Side-chain swaps in a minibinder against a putative pterin-4-alpha-carbinolamine dehydratase

The target was a putative pterin-4-alpha-carbinolamine dehydratase from Flavobacteriaceae.

Target sequence: MTLLTQDAIEKKLLRFPDWEYYENAIHVEFEFDNFKDCFSAMSRIAFECEAQNHHPNWTNVYNILTISLSTHSANGVTEKDFKLAEAIETIVEVQE

Starting binder: MAKRRVPTSLDNPEYKILRKRLRRFKAYFPKNPKSGKDEEKAFKIYLKLKKPLKELYDKLRKQ

Here is the predicted structure of the unmutated complex.
Amino acid sequence: MTLLTQDAIEKKLLRFPDWEYYENAIHVEFEFDNFKDCFSAMSRIAFECEAQNHHPNWTNVYNILTISLSTHSANGVTEKDFKLAEAIETIVEVQE
Amino acid sequence: MAKRRVPTSLDNPEYKILRKRLRRFKAYFPKNPKSGKDEEKAFKIYLKLKKPLKELYDKLRKQ
């Protein structure tokens, strides 16, 4: 998997309005209505992570989910991170 | 329905303002670019908006 340059990362982020690049990763934070919705989203995201064989660094505190994506083997951000980010946005958007 | 928010580690009033401006710009960016020229123009503006945000981020992380 090819490491993306900072310019390539920032250009891709034009299509991910809520994600930011810093500390060698892309980041987002979601606030759900309650813990149950947050955990449900995490469970659905977890199945997608297994399907893609790519997993986030994430933290959940009550209804807040913080996600950081990077590719450790490449020591940075790759296309895999953006593929997972796209799936995460789809999952979170359809959760109602 | 999930809300997108500034990560807790960057909960700074000035950072939030700068991030909000950047997010608003990205919301107007065409999702279906018809030419690379339009995308390059958008990217140049994005970088100008991103510069003060990155500078502030660097200052906050050095504290």

None of these binders was made or tested; all structures and binding effects are computed predictions.

The first trial was R4L, and the predicted call was flat binding relative to the starting design, which remained the incumbent. In the binder's N-terminal loop, R4 had formed salt bridges with target D18 and E89. Leucine lost these but still lay against D18 and F30 and reached V94. New backbone hydrogen bonds from binder A2 may have offset the loss.

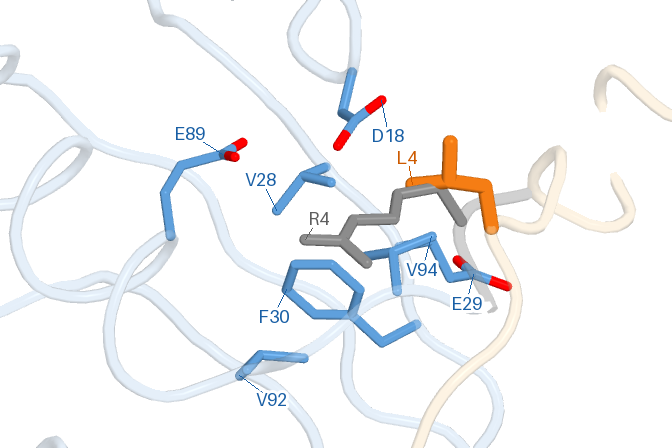
R4L near target D18, F30 and E89, with the old side chain gray, the new one orange and target residues blue. Here and below, any dashes link polar atoms that lie close in one sampled model; only those that persist from model to model count as bonds in the text.

The modeled complex suggested that E40G+Y57L, both in helix 2, left binding unchanged, and the incumbent stayed. Glycine gave up the salt bridge to target K11, while leucine retained contact with target Y22 but could not hydrogen-bond to E23. Neither polar link appeared essential.

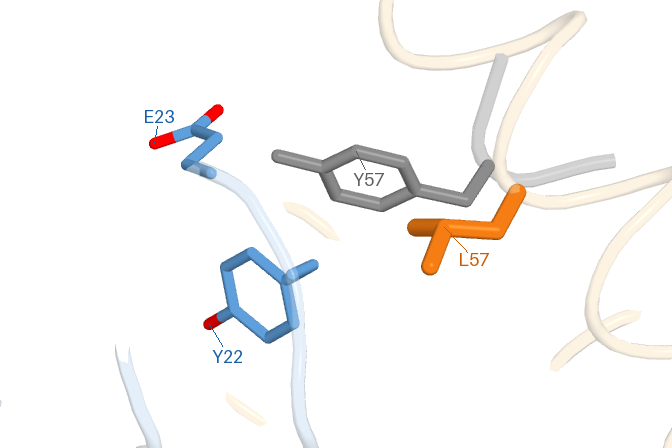
Y57L beside target Y22 and E23.

According to the prediction, R5T+L10W bound no differently from the incumbent and was not kept. Binder R5 had paired its backbone with target E29, formed salt bridges with E29 and E31, and touched I64; L10 had rested on target Y22. Neither new loop residue made steady contact, so the contacts did not explain the tolerance.

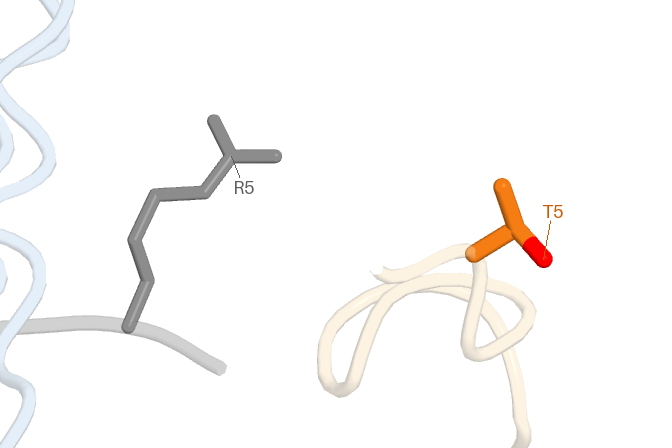
R5T, with the old binder laid onto the new pose and no target residue close enough to draw.

For L10K+Y57S, the predicted call was again flat, and the incumbent stood. The loop lysine only grazed target E20 and Y22. Serine in helix 2 traded tyrosine's contacts with target Y22 and E23 for a hydrogen bond to E20, suggesting that an aromatic ring was optional there.

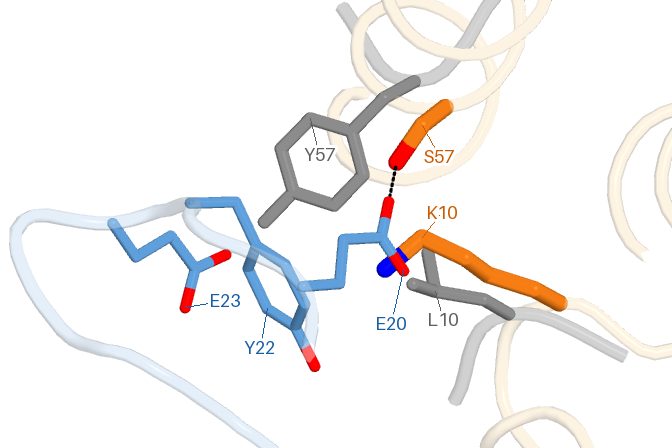
Y57S and L10K near target E20, Y22 and E23.

Modeling suggested that P7V did not change binding, so it was set aside. Proline and valine in this loop position both merely brushed target Y22 and E29, leaving little to gain or lose.

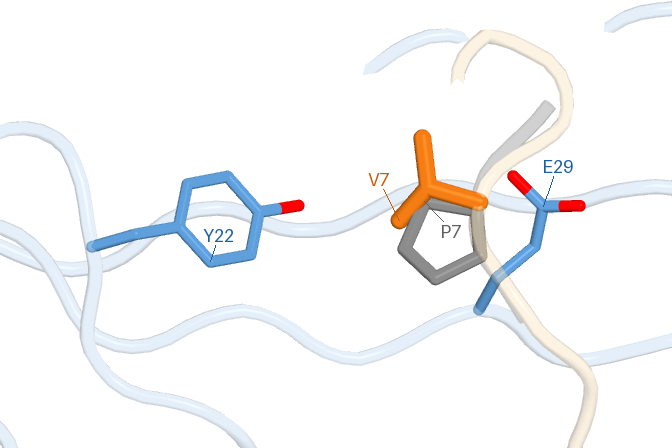
P7V near target Y22 and E29.

R19K+R23L was predicted to bind worse than the incumbent and was discarded. In helix 1, R19 had formed a salt bridge with target E20 and a hydrogen bond to the D18 backbone, while R23 had lain against P17 and paired with the D18 carboxylate. The variant could not be placed reliably. Altering both arginines facing this acidic patch may have been too much.

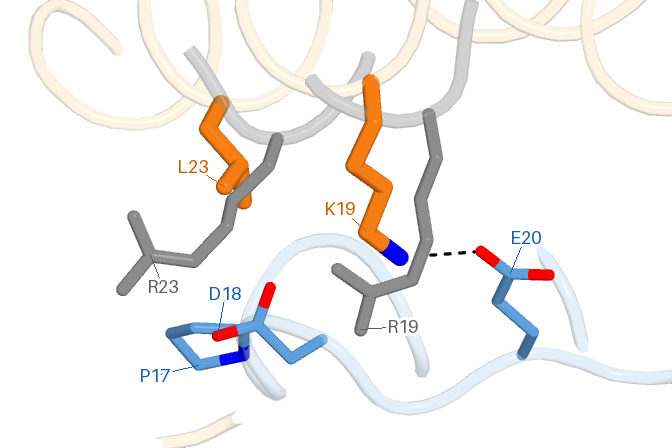
R19K and R23L near target P17, D18 and E20.

The computed call for M1Y+R19L was no change, leaving the incumbent in place. The terminal tyrosine lost methionine's contacts with target D33 and E96. Leucine still lay against target E20, and binder R23 took over the E20 salt bridge and the bond to the D18 backbone, which may have made the charge at position 19 dispensable.

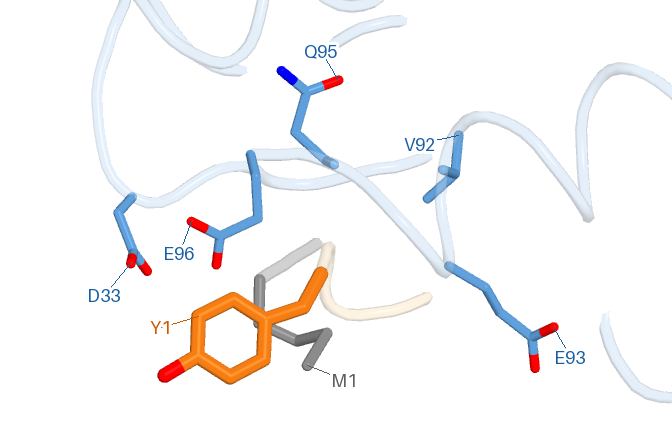
M1Y near target D33, Q95 and E96.

The model indicated that Y15W+K54L neither tightened nor loosened binding, and it was not retained. Tryptophan in helix 1 exchanged a hydrogen bond to target E20 for packing against Y22, while binder K26 and Y46 picked up E20. Position 54, in helix 2, stayed peripheral with either side chain.

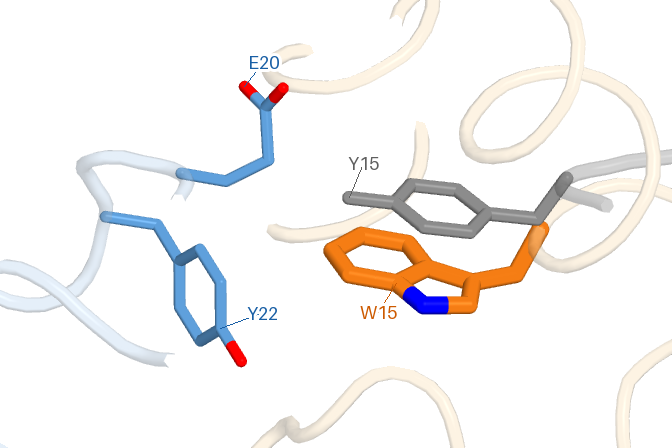
Y15W beside target E20 and Y22.

By prediction, K26R+K50S bound less well than the incumbent and was dropped. From helix 1, K26 had donated hydrogen bonds to the backbone of target L13, F16, P17 and W19; from helix 2, K50 had formed a salt bridge with target E10. No reliable pose emerged. Arginine's broad, flat tip may have fitted poorly among carbonyls that suited lysine's compact amine, although losing K50 could also have been responsible.

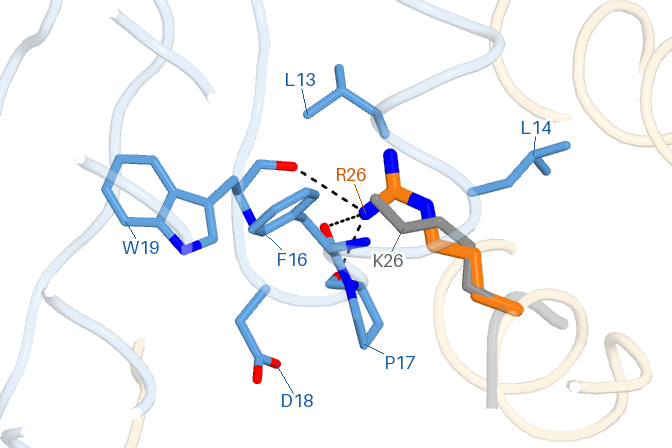
K26R near target L13, F16, P17 and W19.

For A2Q+P30Y, predicted binding was level with the incumbent, which stayed. The loop glutamine kept alanine's contact with target F32, lost F30 and hydrogen-bonded to the V92 backbone. Tyrosine in helix 1 reached target P17, where proline had made no lasting contact, but these changes brought no net benefit.

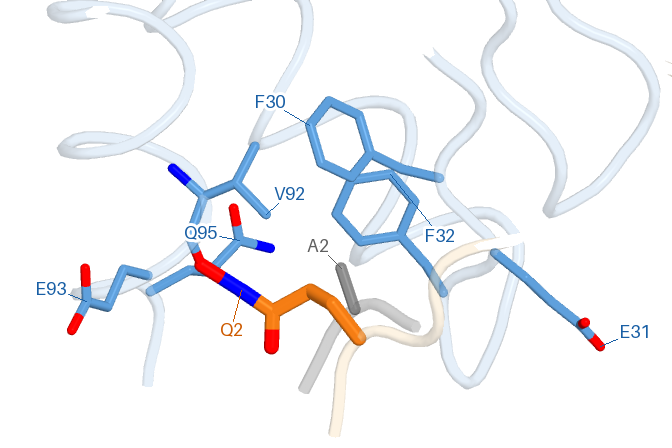
A2Q near target F30, F32 and V92.

The modeled complex suggested that R4K+R19F left binding as it was, and the pair was not adopted. Lysine preserved the loop's salt bridges to target D18 and E89. Phenylalanine in helix 1 lay against target E20 without pairing with its charge, a role that binder K26 and K50 took up, perhaps in compensation.

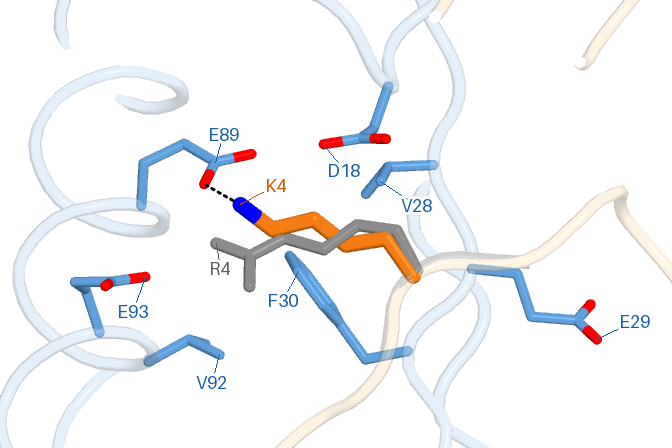
R4K near target D18, F30 and E89.

According to the prediction, R19F+F43L bound better and became the incumbent. F19 again rested on target E20, which gained a salt bridge from binder K26 and a hydrogen bond from Y46. In helix 2, leucine kept contact with target E10 and K11 but lost D7 and L14. The smaller side chain may have seated better against the target helix; R19F had been neutral alongside R4K, but neither swap was tried alone.

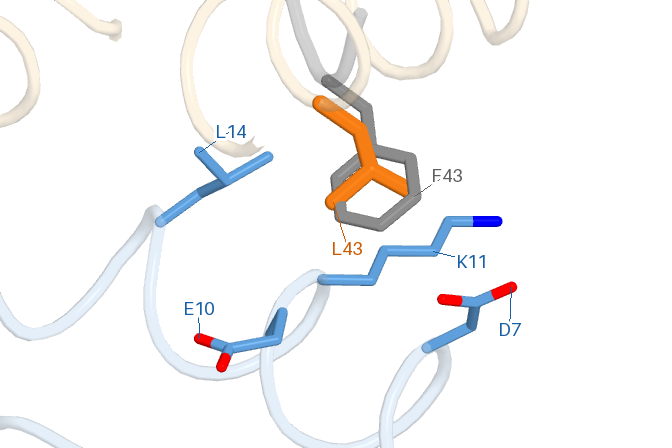
F43L near target D7, E10, K11 and L14.

The predicted call for K3F was weaker binding, and it was rejected. In the N-terminal loop, K3 had paired backbone to backbone with target E31, on a strand. Phenylalanine lost that pairing and only skimmed F30, E31 and D33, suggesting that a side chain could disturb a bond made purely by the main chain.

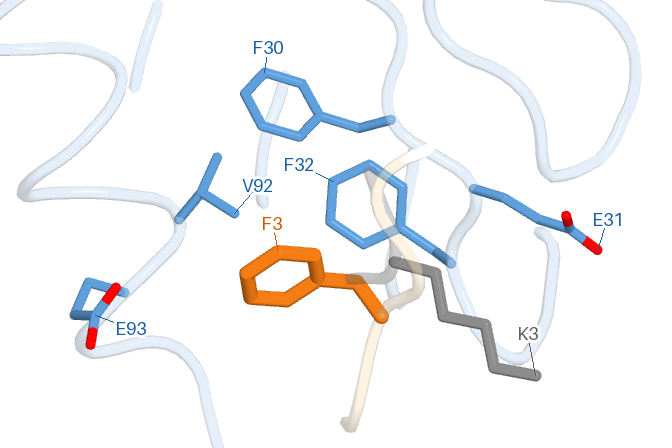
K3F near target F30, E31 and F32.

Modeling suggested that P30I tightened binding, and it was carried forward. Where proline in helix 1 had made no lasting contact, isoleucine settled against target R15 and P17, and binder K26 gained contact with F16. A compact hydrophobic side chain probably suited this target loop, since the larger tyrosine, tried with A2Q, had reached only P17 without predicted benefit.

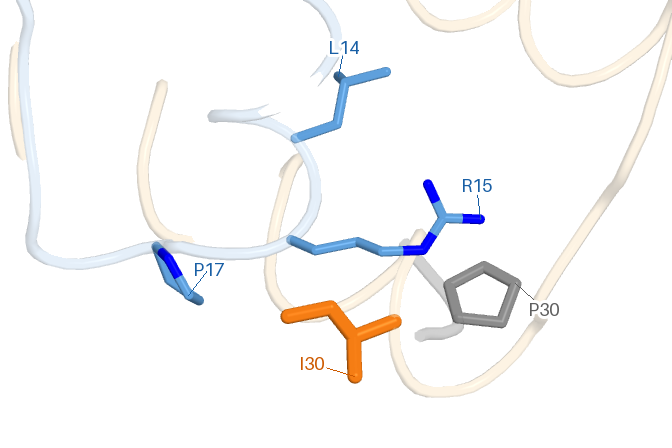
P30I near target L14, R15 and P17.

M1P+A27K was predicted to bind better than the incumbent and replaced it. The terminal methionine had by then only grazed target E31 and D33, and proline made no steady contact. In helix 1, lysine lay against target P17, which alanine had scarcely reached. Its long aliphatic stem may have helped cover that ring, though the swaps were not separated.

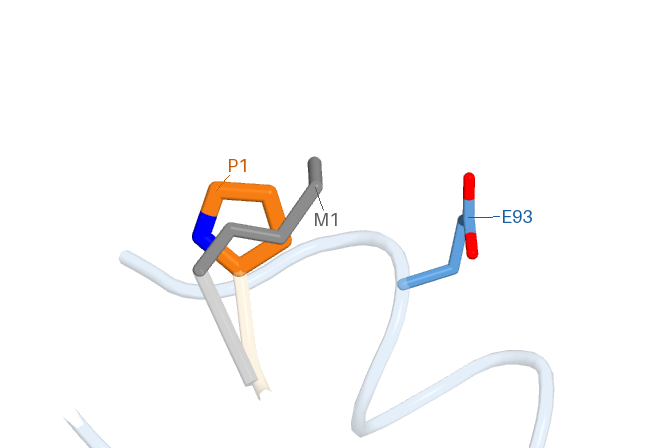
M1P near target E93.

For F19T+E40F, the computed call was sharply weaker binding, and the incumbent stayed. Threonine in helix 1 replaced phenylalanine's packing on target D18 and E20 with a hydrogen bond to E20. F40 in helix 2 lost the salt bridge to target K11, and binder P7 and R23 also lost packing. Since E40G had been tolerated, lost bulk at position 19 or added bulk at 40 seemed likelier causes than the missing charge.

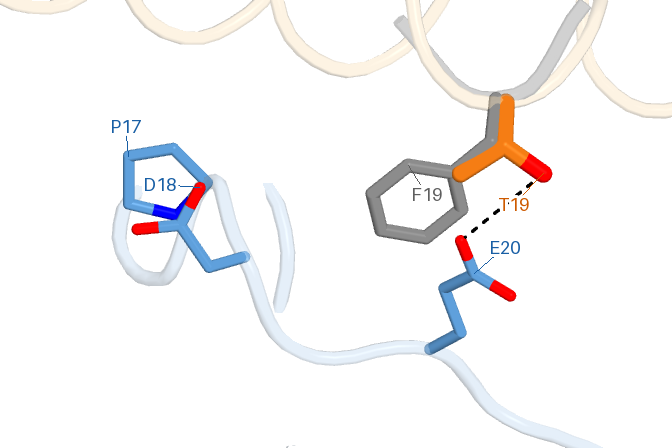
F19T near target P17, D18 and E20.

The model indicated that R4F+K26H greatly loosened binding, and the variant, which had no trustworthy pose, was discarded. R4 in the loop had formed salt bridges with target D18, E89 and E93. K26 in helix 1 had bonded to the backbone of target L13, F16 and W19 and to the E20 carboxylate. Because R4L had been tolerated, suspicion fell mainly on histidine, shorter than lysine and mostly uncharged, though F4 could not be excluded.

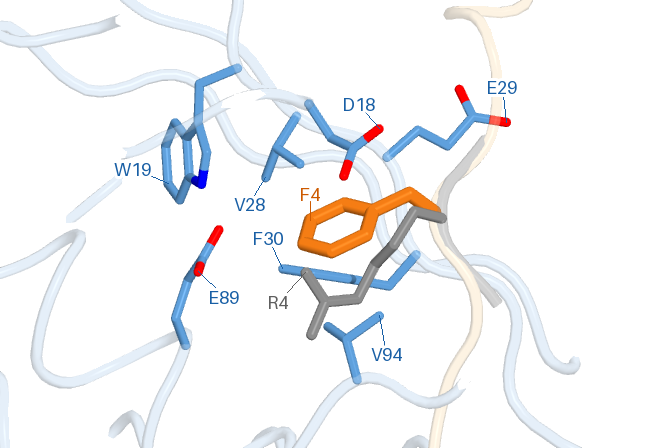
R4F near target D18, F30 and E89.

According to the prediction, L10E+P33E bound more tightly and became the incumbent. Neither original loop residue had steady target contact at this stage, and the glutamate at binder position 10 made none either. Binder E33 formed a salt bridge with target R15, while binder E39 lost its bridge to K11. The new pairing with R15 was a plausible, though unisolated, source of the gain.

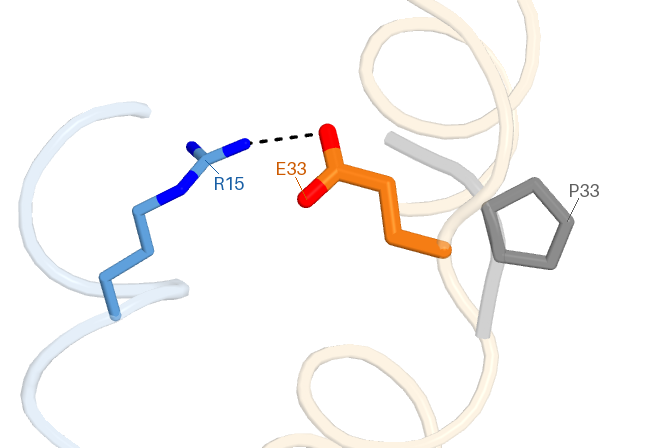
P33E beside target R15.

The predicted call for R5G+E39Y was weaker binding, so the incumbent stood. Glycine kept the loop's backbone bond to target E29 but lost the salt bridges to E29 and E31 and contact with I64. Tyrosine in helix 2 spread over target K11, L14 and R15 but gave up the R15 salt bridge, and binder K26 lost its bridge to E20. As R5T had been tolerated, glycine's flexibility or the change at position 39 may have mattered more than the arginine's charge.

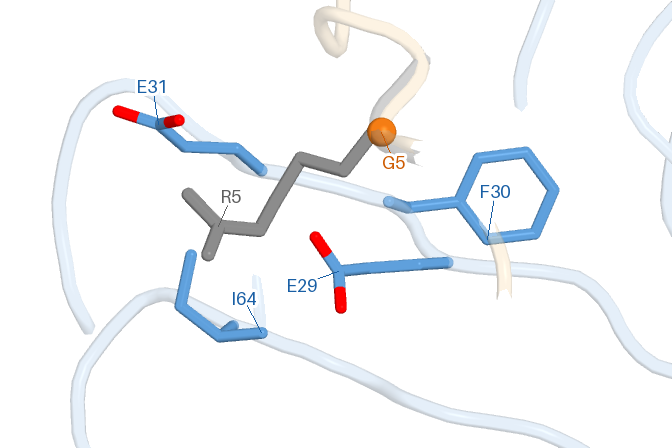
R5G near target E29, E31 and I64.

The best design overall carried M1P+L10E+R19F+A27K+P30I+P33E+F43L and was predicted to bind far better than the start, with a confidently modeled interface.

Final binder: PAKRRVPTSEDNPEYKILFKRLRRFKKYFIKNEKSGKDEEKALKIYLKLKKPLKELYDKLRKQ

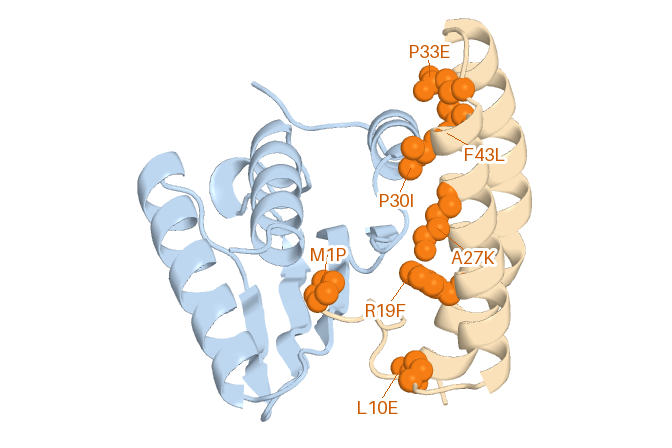
The final complex, with the target pale blue, the binder pale orange and side chains that differ from the start as orange spheres.

Taken together, the predictions favored a lysine at binder position 26, donating hydrogen bonds to the backbone of target L13, F16 and W19 and pairing with E20. Around it they favored nonpolar packing: F19 against target D18 and E20, the stem of K27 against P17, I30 against R15 and P17, and L43 against E10 and K11. They also favored complementary charges, with binder E33 and E39 facing target R15, R23 facing D18, and K50 facing target E10 and E20. The N-terminal loop was best left pairing its backbone with target E29 and E31 through R5 and K3, although the salt bridges of R4 and R5 appeared replaceable, as did Y57.

The predictions argued most directly against phenylalanine at binder position 3. With less certainty, because the swaps came in pairs, they disfavored replacing K26, altering R19 and R23 together, combining a small residue at 19 with a bulky one at 40, and combining glycine at 5 with tyrosine at 39.